The target is pyridoxamine 5'-phosphate oxidase.

Target sequence: MTTWTSADLTHFGDAQEVRIAGARPDGSLRKPVIVWAVRVGDDLYARSVNGPDVGWFRGARATHRGQLGAGAMTIDVDFVDAVGDADDEIDAAYQRKYGRYPGPVASITGATAHATTLRIVPRHTTKDSA

Starting binder sequence: SRAEMRRDYEALERLFAEFEESIASGASEDDIDEDYNNAFIAAIRAAPFDPGYGDEEYERARTKEGLQAVAREVLRVVKARLNQ

The two are predicted to dock like this:
């Protein structure tokens, strides 16, 4: 199943920024894009600060597959639509993690960004990339 | 800190150059959009506006043309501060 290990959830949840590369239908990966992610409980979430009409979000939603990176670590993940899931908690997590950037935080915790809420889950237990 | 400022400046410099090159080379719309997003986030991190993040600059940067202007300004200001 798609449960985070404690170590991986801490690693990605504490990272200031993550990299998301959505998979295309043919299985190739798009260019990694810098994204703001937050941890809520045992889950990891991401939203599009610029709303739903951007390439990385459209790509992630189209195939629901890709890779997540932070630092030297990159893993295979699935992107699960999570619109309406824990919005208050996710808003609070963005405010806590990124509150020094009030404009972008207002955007990513607003109604438009709520519609872009993705839950990121690990796809497989595999050996670490090297 | 100054180390953090230098790190953020260098990331913006690199990512903004990638964005500008994708425009100049006539890259696909998807490639330009991805490069825009990366430069946009890097500009937010590097922005030296005090107190807080500059709302006017943030709103200008939400278009590709606006980001070009904002990122150049951020790079100029931060470079000057790093040379102090």
């Amino acid at each position: 199943m798609t449960t985070w290990t404690s170590a991986d959830l801490t690693h990605f949840g504490d990272a200031q920024e993550v990299r998301i590369a959505g998979a295309r239908p043919d299985g190739s990966l798009r260019k990694p894009v810098i994204v703001w992610a937050v941890r809520v409980g045992d889950d990891l979430y991401a939203r599009s600060v610029n709303g739903p009409d951007v390439g990385w979000f459209r790509g992630a939603r189209a195939t629901h597959r890709g890779q997540l990176g932070a630092g030297a670590m990159t893993i295979d993940v699935d992107f699960v639509d999570a619109v309406g899931d824990a919005d208050d908690e996710i808003d609070a997590a963005y405010q806590r993690k990124y509150g020094r950037y009030p404009g972008p935080v207002a955007s990513i915790t607003g109604a438009t960004a709520h519609a872009t809420t993705l839950r990121i889950v690990p796809r497989h237990t595999t050996k670490d990339s090297a | 800190s100054r180390a953090e400022m230098r790190r953020d400046y260098e990331a913006l410099e690199r990512l903004f150059a990638e964005f500008e090159e994708s425009i100049a080379s006539g890259a696909s719309e998807d490639d330009i959009d991805e490069d825009y997003n990366n430069a946009f986030i890097a500009a937010i991190r590097a922005a030296p506006f005090d107190p807080g993040y500059g709302d006017e600059e943030y709103e200008r940067a939400r278009t590709k043309e606006g980001l070009q202007a904002v990122a150049r300004e951020v790079l100029r200001v931060v470079k000057a501060r790093l040379n102090q």

All structures here are computed, and all effects on binding are predicted by scoring those models rather than measured.

## Trial 1: positions 35 and 53

With D35->W in helix 2 and Y53->I in a loop, the binder ranks far worse than the starting design. D35 forms a salt bridge with target K31, whereas Y53 has no consistent partner. The variant cannot be placed reliably on the target. Losing the charge pair is a plausible cause, but the substitutions are not separated.

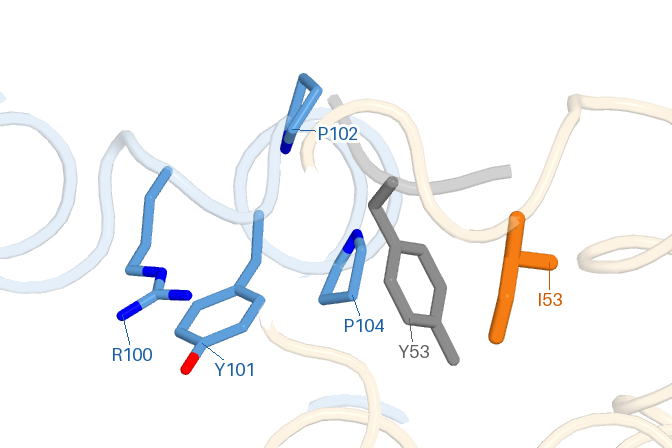
Y53->I overlaid on the earlier pose, with the old side chain gray, the new one orange, and target R100, Y101, P102 and P104 blue. Dashes in these pictures mark polar contacts in a single prediction; the text goes by what most predictions agree on, which may be fewer bonds.

## Trial 2: position 58

Y58->D, in helix 3, gives a poorer predicted binder. The tyrosine rests against target G103, P104 and S107 and hydrogen-bonds to S107. Aspartate keeps none of this, probably because it is too short and polar to cover that helical patch.

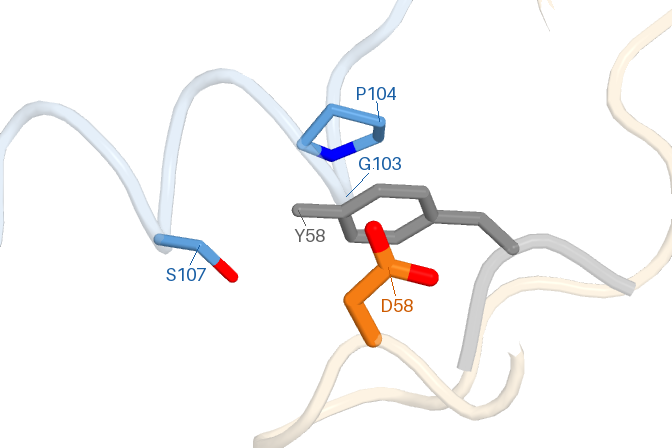
Y58->D near target G103, P104 and S107, with the old binder overlaid on the new pose.

## Trial 3: position 48

P48->F, in helix 2, ranks far better and becomes the incumbent. Proline has no lasting contact, while phenylalanine lies against target Y101, P102 and P104 and hydrogen-bonds through its backbone to R100. Binder Y36 and R62 also gain hydrogen bonds to target N50, and binder D55 to the backbone of target G103. Both the added aromatic surface and relief from proline's backbone constraints may help.

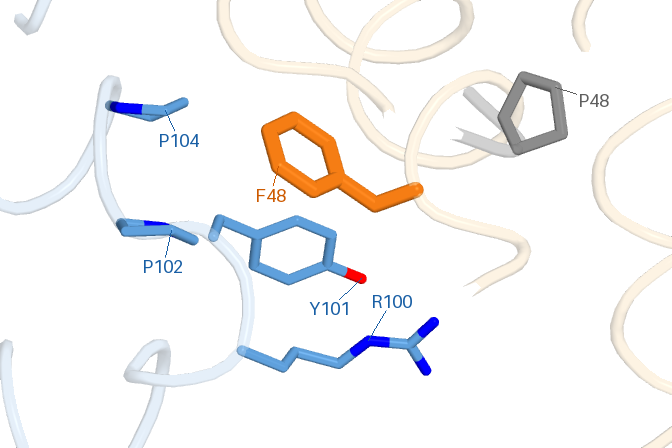
P48->F near target R100, Y101, P102 and P104, with the old binder overlaid on the new pose.

## Trial 4: positions 37 and 62

The variant with N37->R in helix 2 and R62->E in helix 3 is predicted to bind far worse. In the incumbent, N37 only grazes target V33, N50 and V54, and R62 hydrogen-bonds to target N50. No reliable pose emerges, so crowding at 37 and loss of a donor at 62 both remain conjectures.

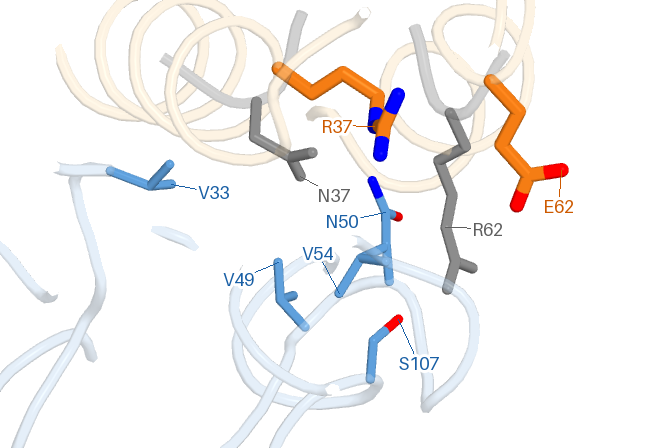
N37->R and R62->E overlaid on the earlier pose, near target V33, V49, N50, V54 and S107.

## Trial 5: position 35

D35->Q is far inferior by the score. The salt bridge from helix 2 to target K31 dwindles to a marginal contact. Binder E18 also loses its bridge to that lysine, and binder Y36 its hydrogen bond to target N50. Glutamine is polar but neutral, which suggests that the negative charge matters here.

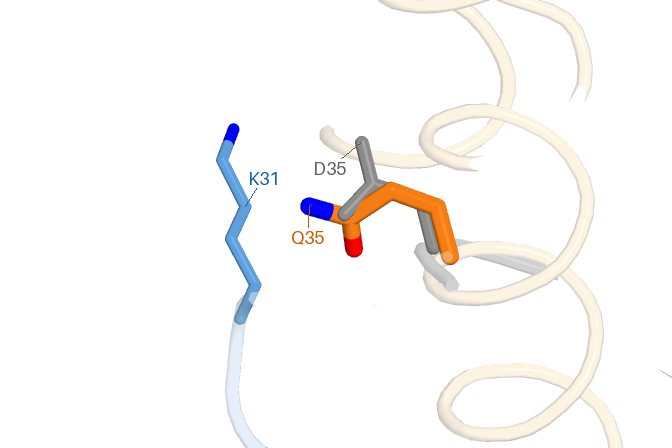
D35->Q beside target K31.

## Trial 6: positions 45 and 48

Together, R45->D and F48->R in helix 2 rank worse. Position 45 trades a salt bridge with target E17 for two acids in close proximity. Arginine at 48 still meets target Y101, but gives up P102 and P104 and brings a positive charge near R100. Repulsion at either site could explain the decline.

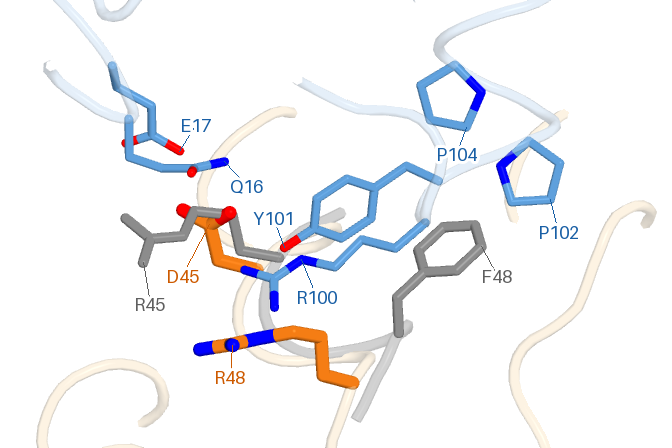
R45->D and F48->R with target Q16, E17, R100, Y101, P102 and P104.

## Trial 7: positions 40 and 44

Combining F40->S and I44->R in helix 2 yields a far poorer predicted binder. Serine hydrogen-bonds to target N50 in place of the ring's packing against V49 and N50. Isoleucine sits among target W36, Y101 and P104; arginine touches V49 and P104 but leaves both aromatics. A charge probably suits this nonpolar patch badly, though its effect is not isolated.

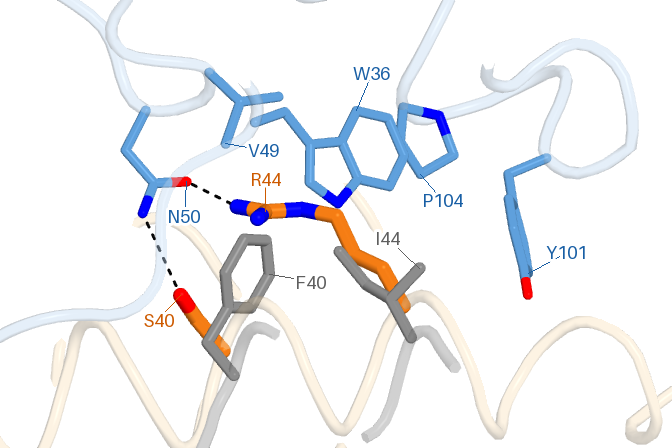
F40->S and I44->R with target W36, V49, N50, Y101 and P104.

## Trial 8: position 41

I41->M, in helix 2, is superior by the score and is carried forward. Methionine keeps the contact with target I34 and extends to W36. Its longer, unbranched side chain seems to follow this hydrophobic surface more closely than isoleucine does.

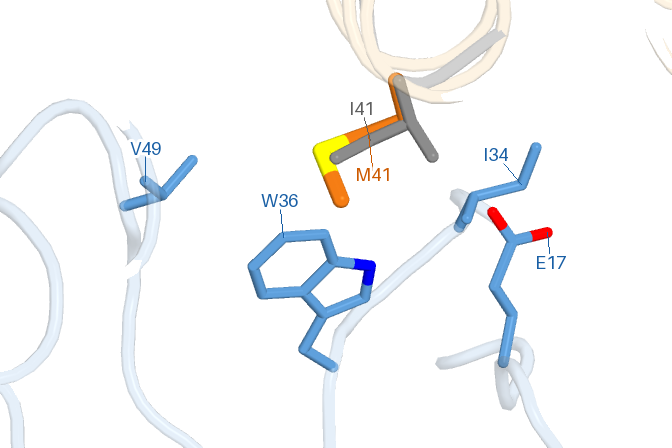
I41->M with target E17, I34, W36 and V49.

## Trial 9: position 40

F40->N ranks about level with the incumbent, which stays. Packing against target V49 and N50 shrinks to a light touch on N50. Binder F48 shifts from target Y101, P102 and P104 to R100, while binder E4 gains a salt bridge to target R100 and binder R45 meets target Y101. These gains may offset the losses, or the ring at 40 may contribute little.

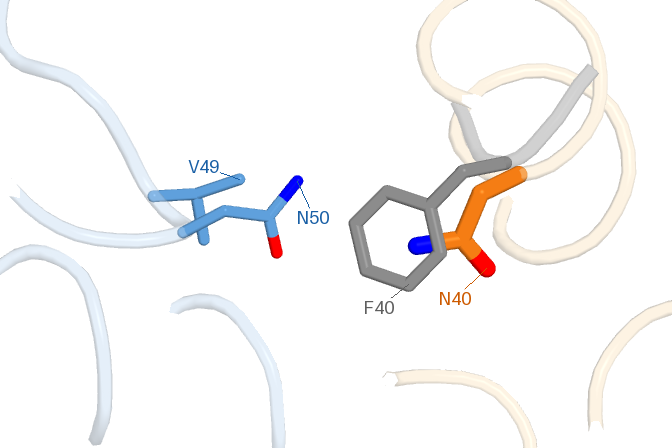
F40->N beside target V49 and N50.

## Trial 10: position 18

E18->W, in helix 1, leaves predicted binding essentially unchanged and is not kept. The salt bridge with target K31 gives way to a glancing contact. Binder F48 loses packing, while its neighbor F49 picks up target Y101. Of the two acids paired with the lysine, E18 appears more dispensable than D35.

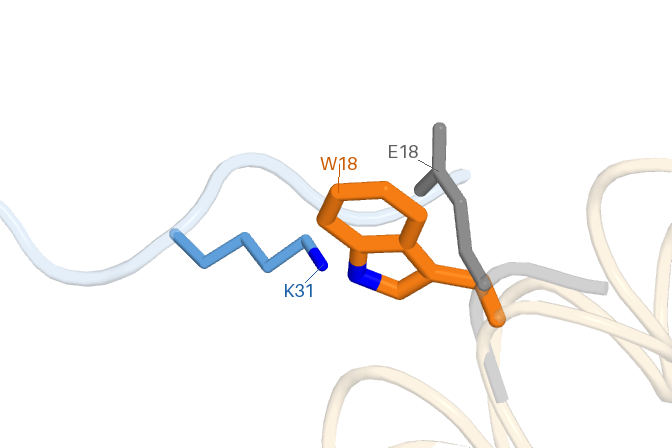
E18->W beside target K31.

## Trial 11: positions 30 and 69

With D30->E in helix 2 and A69->V in helix 4, the design is predicted to bind better, and both enter the incumbent. Glutamate retains the salt bridge with target R30, lies along that arginine and adds a bridge to R24. Binder E4 also pairs with target R100, although binder F48 and D55 lose some contacts. Position 69 has no persistent target contact before or after. Glutamate's extra reach is an appealing explanation, but an effect of valine within the binder cannot be excluded.

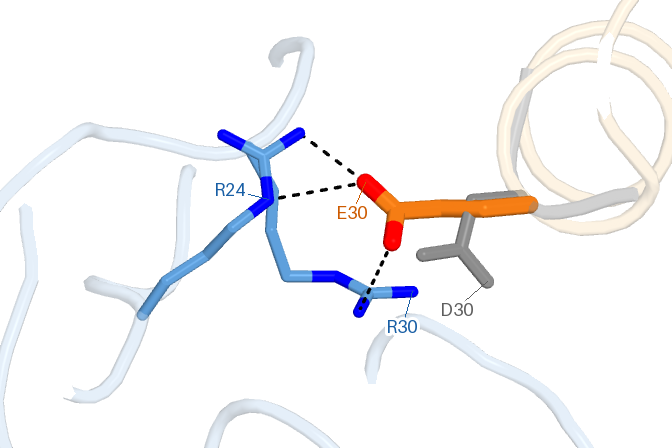
D30->E with target R24 and R30.

## Trial 12: position 36

Y36->F, in helix 2, makes no appreciable difference to the ranking, so tyrosine stays. In this background either ring only skims target N50, suggesting that the hydroxyl adds little.

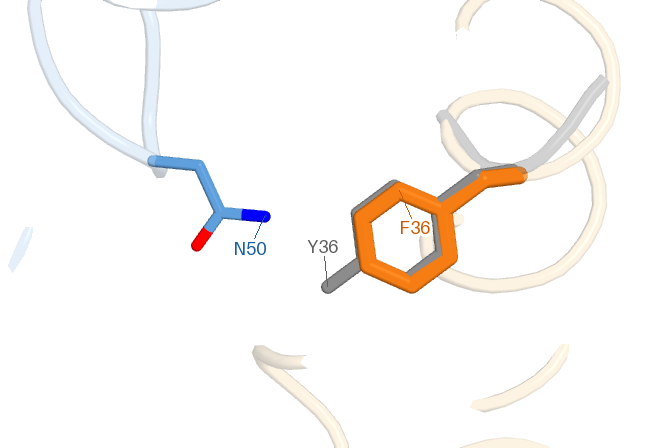
Y36->F beside target N50.

## Trial 13: position 38

N38->F, in helix 2, ranks far worse. Asparagine hydrogen-bonds to the backbone of target P32 and I34. Phenylalanine preserves the packing against target V33 and I34 but cannot make those bonds, probably leaving polar groups along the strand unsatisfied. The links from binder E18 to target K31 and from binder D33 to target G55 also disappear.

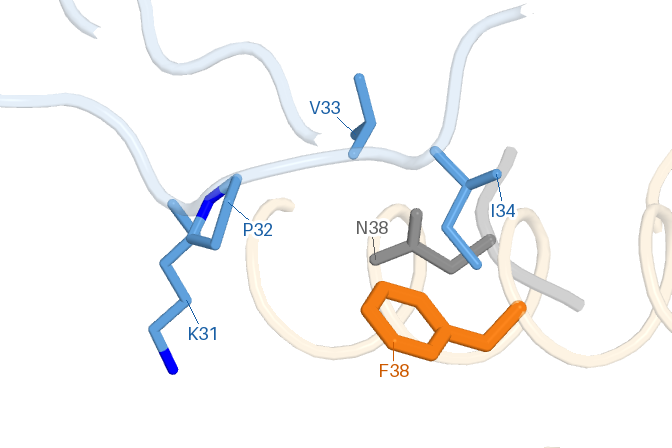
N38->F with target K31, P32, V33 and I34.

## Trial 14: positions 34 and 37

The helix 2 pair E34->D and N37->V is far inferior by the score. In the incumbent, E34 bridges to target R30 and rests against K31 and V33, while N37 just brushes target W56. The variant has no dependable placement, so its contacts offer no explanation.

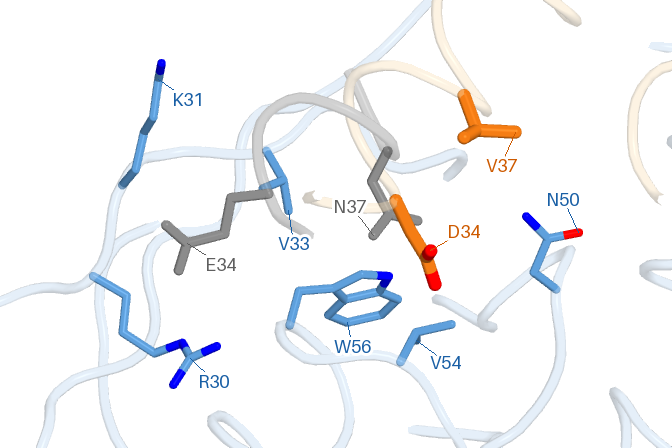
E34->D and N37->V overlaid on the earlier pose, near target R30, K31, V33 and W56.

## Trial 15: position 34

E34->D alone is predicted to bind about as well as the incumbent and is not adopted. The shorter acid keeps the bridge to target R30 and the contacts with K31 and V33. This implicates N37->V, alone or in combination, in the previous drop. Valine's branched, nonpolar side chain may fit that helical site poorly.

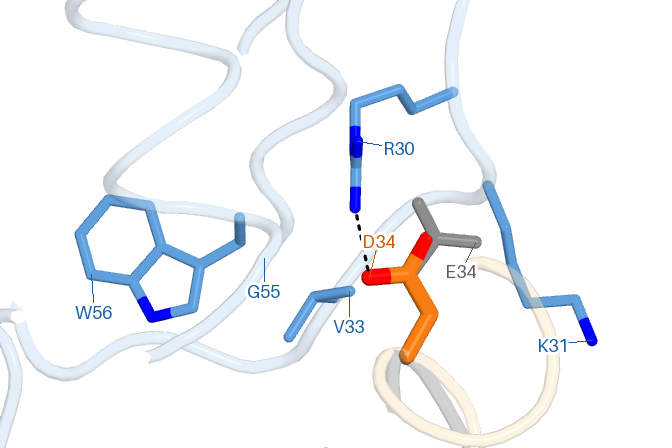
E34->D with target R30, K31, V33, G55 and W56.

## Trial 16: positions 18 and 48

E18->Y with F48->W makes a poorer predicted binder. Tyrosine loses the bridge to target K31, and tryptophan touches target Y101 but no longer R100. Since position 18 tolerates an aromatic in trial 10, suspicion leans toward the larger ring at 48, though neither substitution is tested alone.

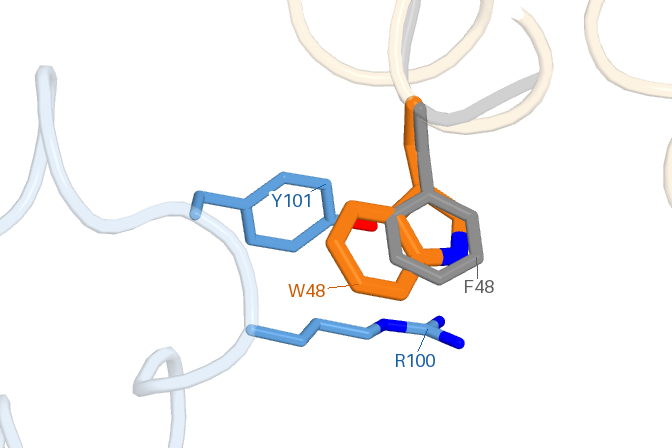
F48->W beside target R100 and Y101.

## Trial 17: positions 30 and 38

E30->Q plus N38->W ranks far worse. Neutral glutamine forfeits the salt bridges with target R24 and R30, and binder E34 loses its bridge too. Tryptophan contacts target R19, V33 and I34 and keeps a hydrogen bond to the P32 backbone, but not to I34. Either set of polar losses could outweigh the extra packing.

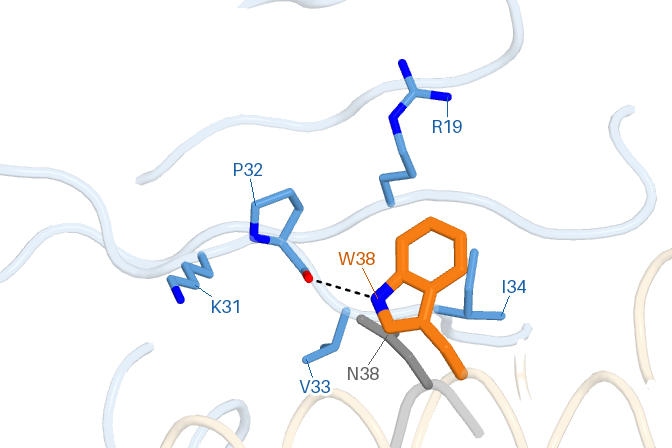
N38->W with target R19, K31, P32, V33 and I34.

## Trial 18: position 34

After E34->W, the design is predicted to bind worse. Tryptophan spreads over target R30, K31, V33, G55 and W56 and hydrogen-bonds to the K31 backbone, but the salt bridge is gone. Binder F48 also moves from target R100 and Y101 to P104. Given that aspartate is tolerated, charge seems more useful here than broad contact.

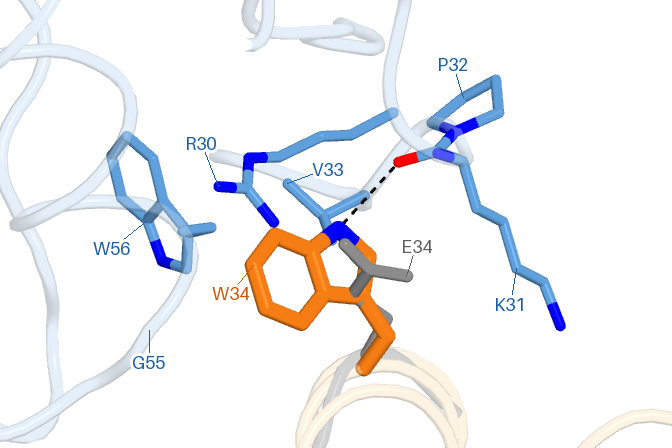
E34->W with target R30, K31, P32, V33, G55 and W56.

## Final design and target preferences

The best design is the incumbent from trial 11. It carries D30->E, I41->M, P48->F and A69->V, ranks far better than the start and has a confidently predicted interface.

Final binder sequence: SRAEMRRDYEALERLFAEFEESIASGASEEDIDEDYNNAFMAAIRAAFFDPGYGDEEYERARTKEGLQVVAREVLRVVKARLNQ

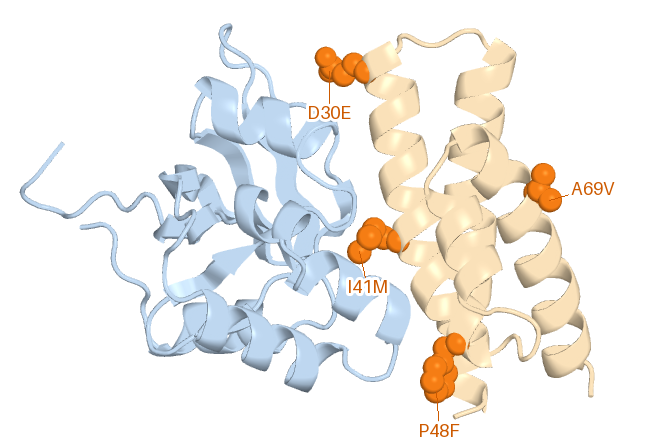
The final complex, with the target pale blue, the binder pale orange and side chains that differ from the start as orange spheres.

The predictions favor an interface carried by binder helix 2, acidic at one end and largely hydrophobic at the other. Facing the target's basic R24, R30 and K31, they favor aspartate at 35, either acid at 34 and, on evidence from paired substitutions, glutamate at 30. Midway along, asparagine at 38 supplies a small amide for the backbone of target P32 and I34.

Farther on, the models prefer methionine at 41 against target I34 and W36, and phenylalanine at 48 against target R100 and Y101. From helix 3, tyrosine at 58 covers target G103 and P104 and bonds to S107. Paired substitutions give less direct support for keeping the binder's polar N37, hydrophobic I44, R45 opposite target E17 and R62 near target N50. Binder positions 18, 36 and 40 tolerate the single substitutions tried.

The predictions argue against neutralizing the helix 2 acids at 30, 34 and 35, putting bulky aromatics at 34 or 38, replacing the ring at 58 with a short acid, or setting like charges beside target E17 and R100.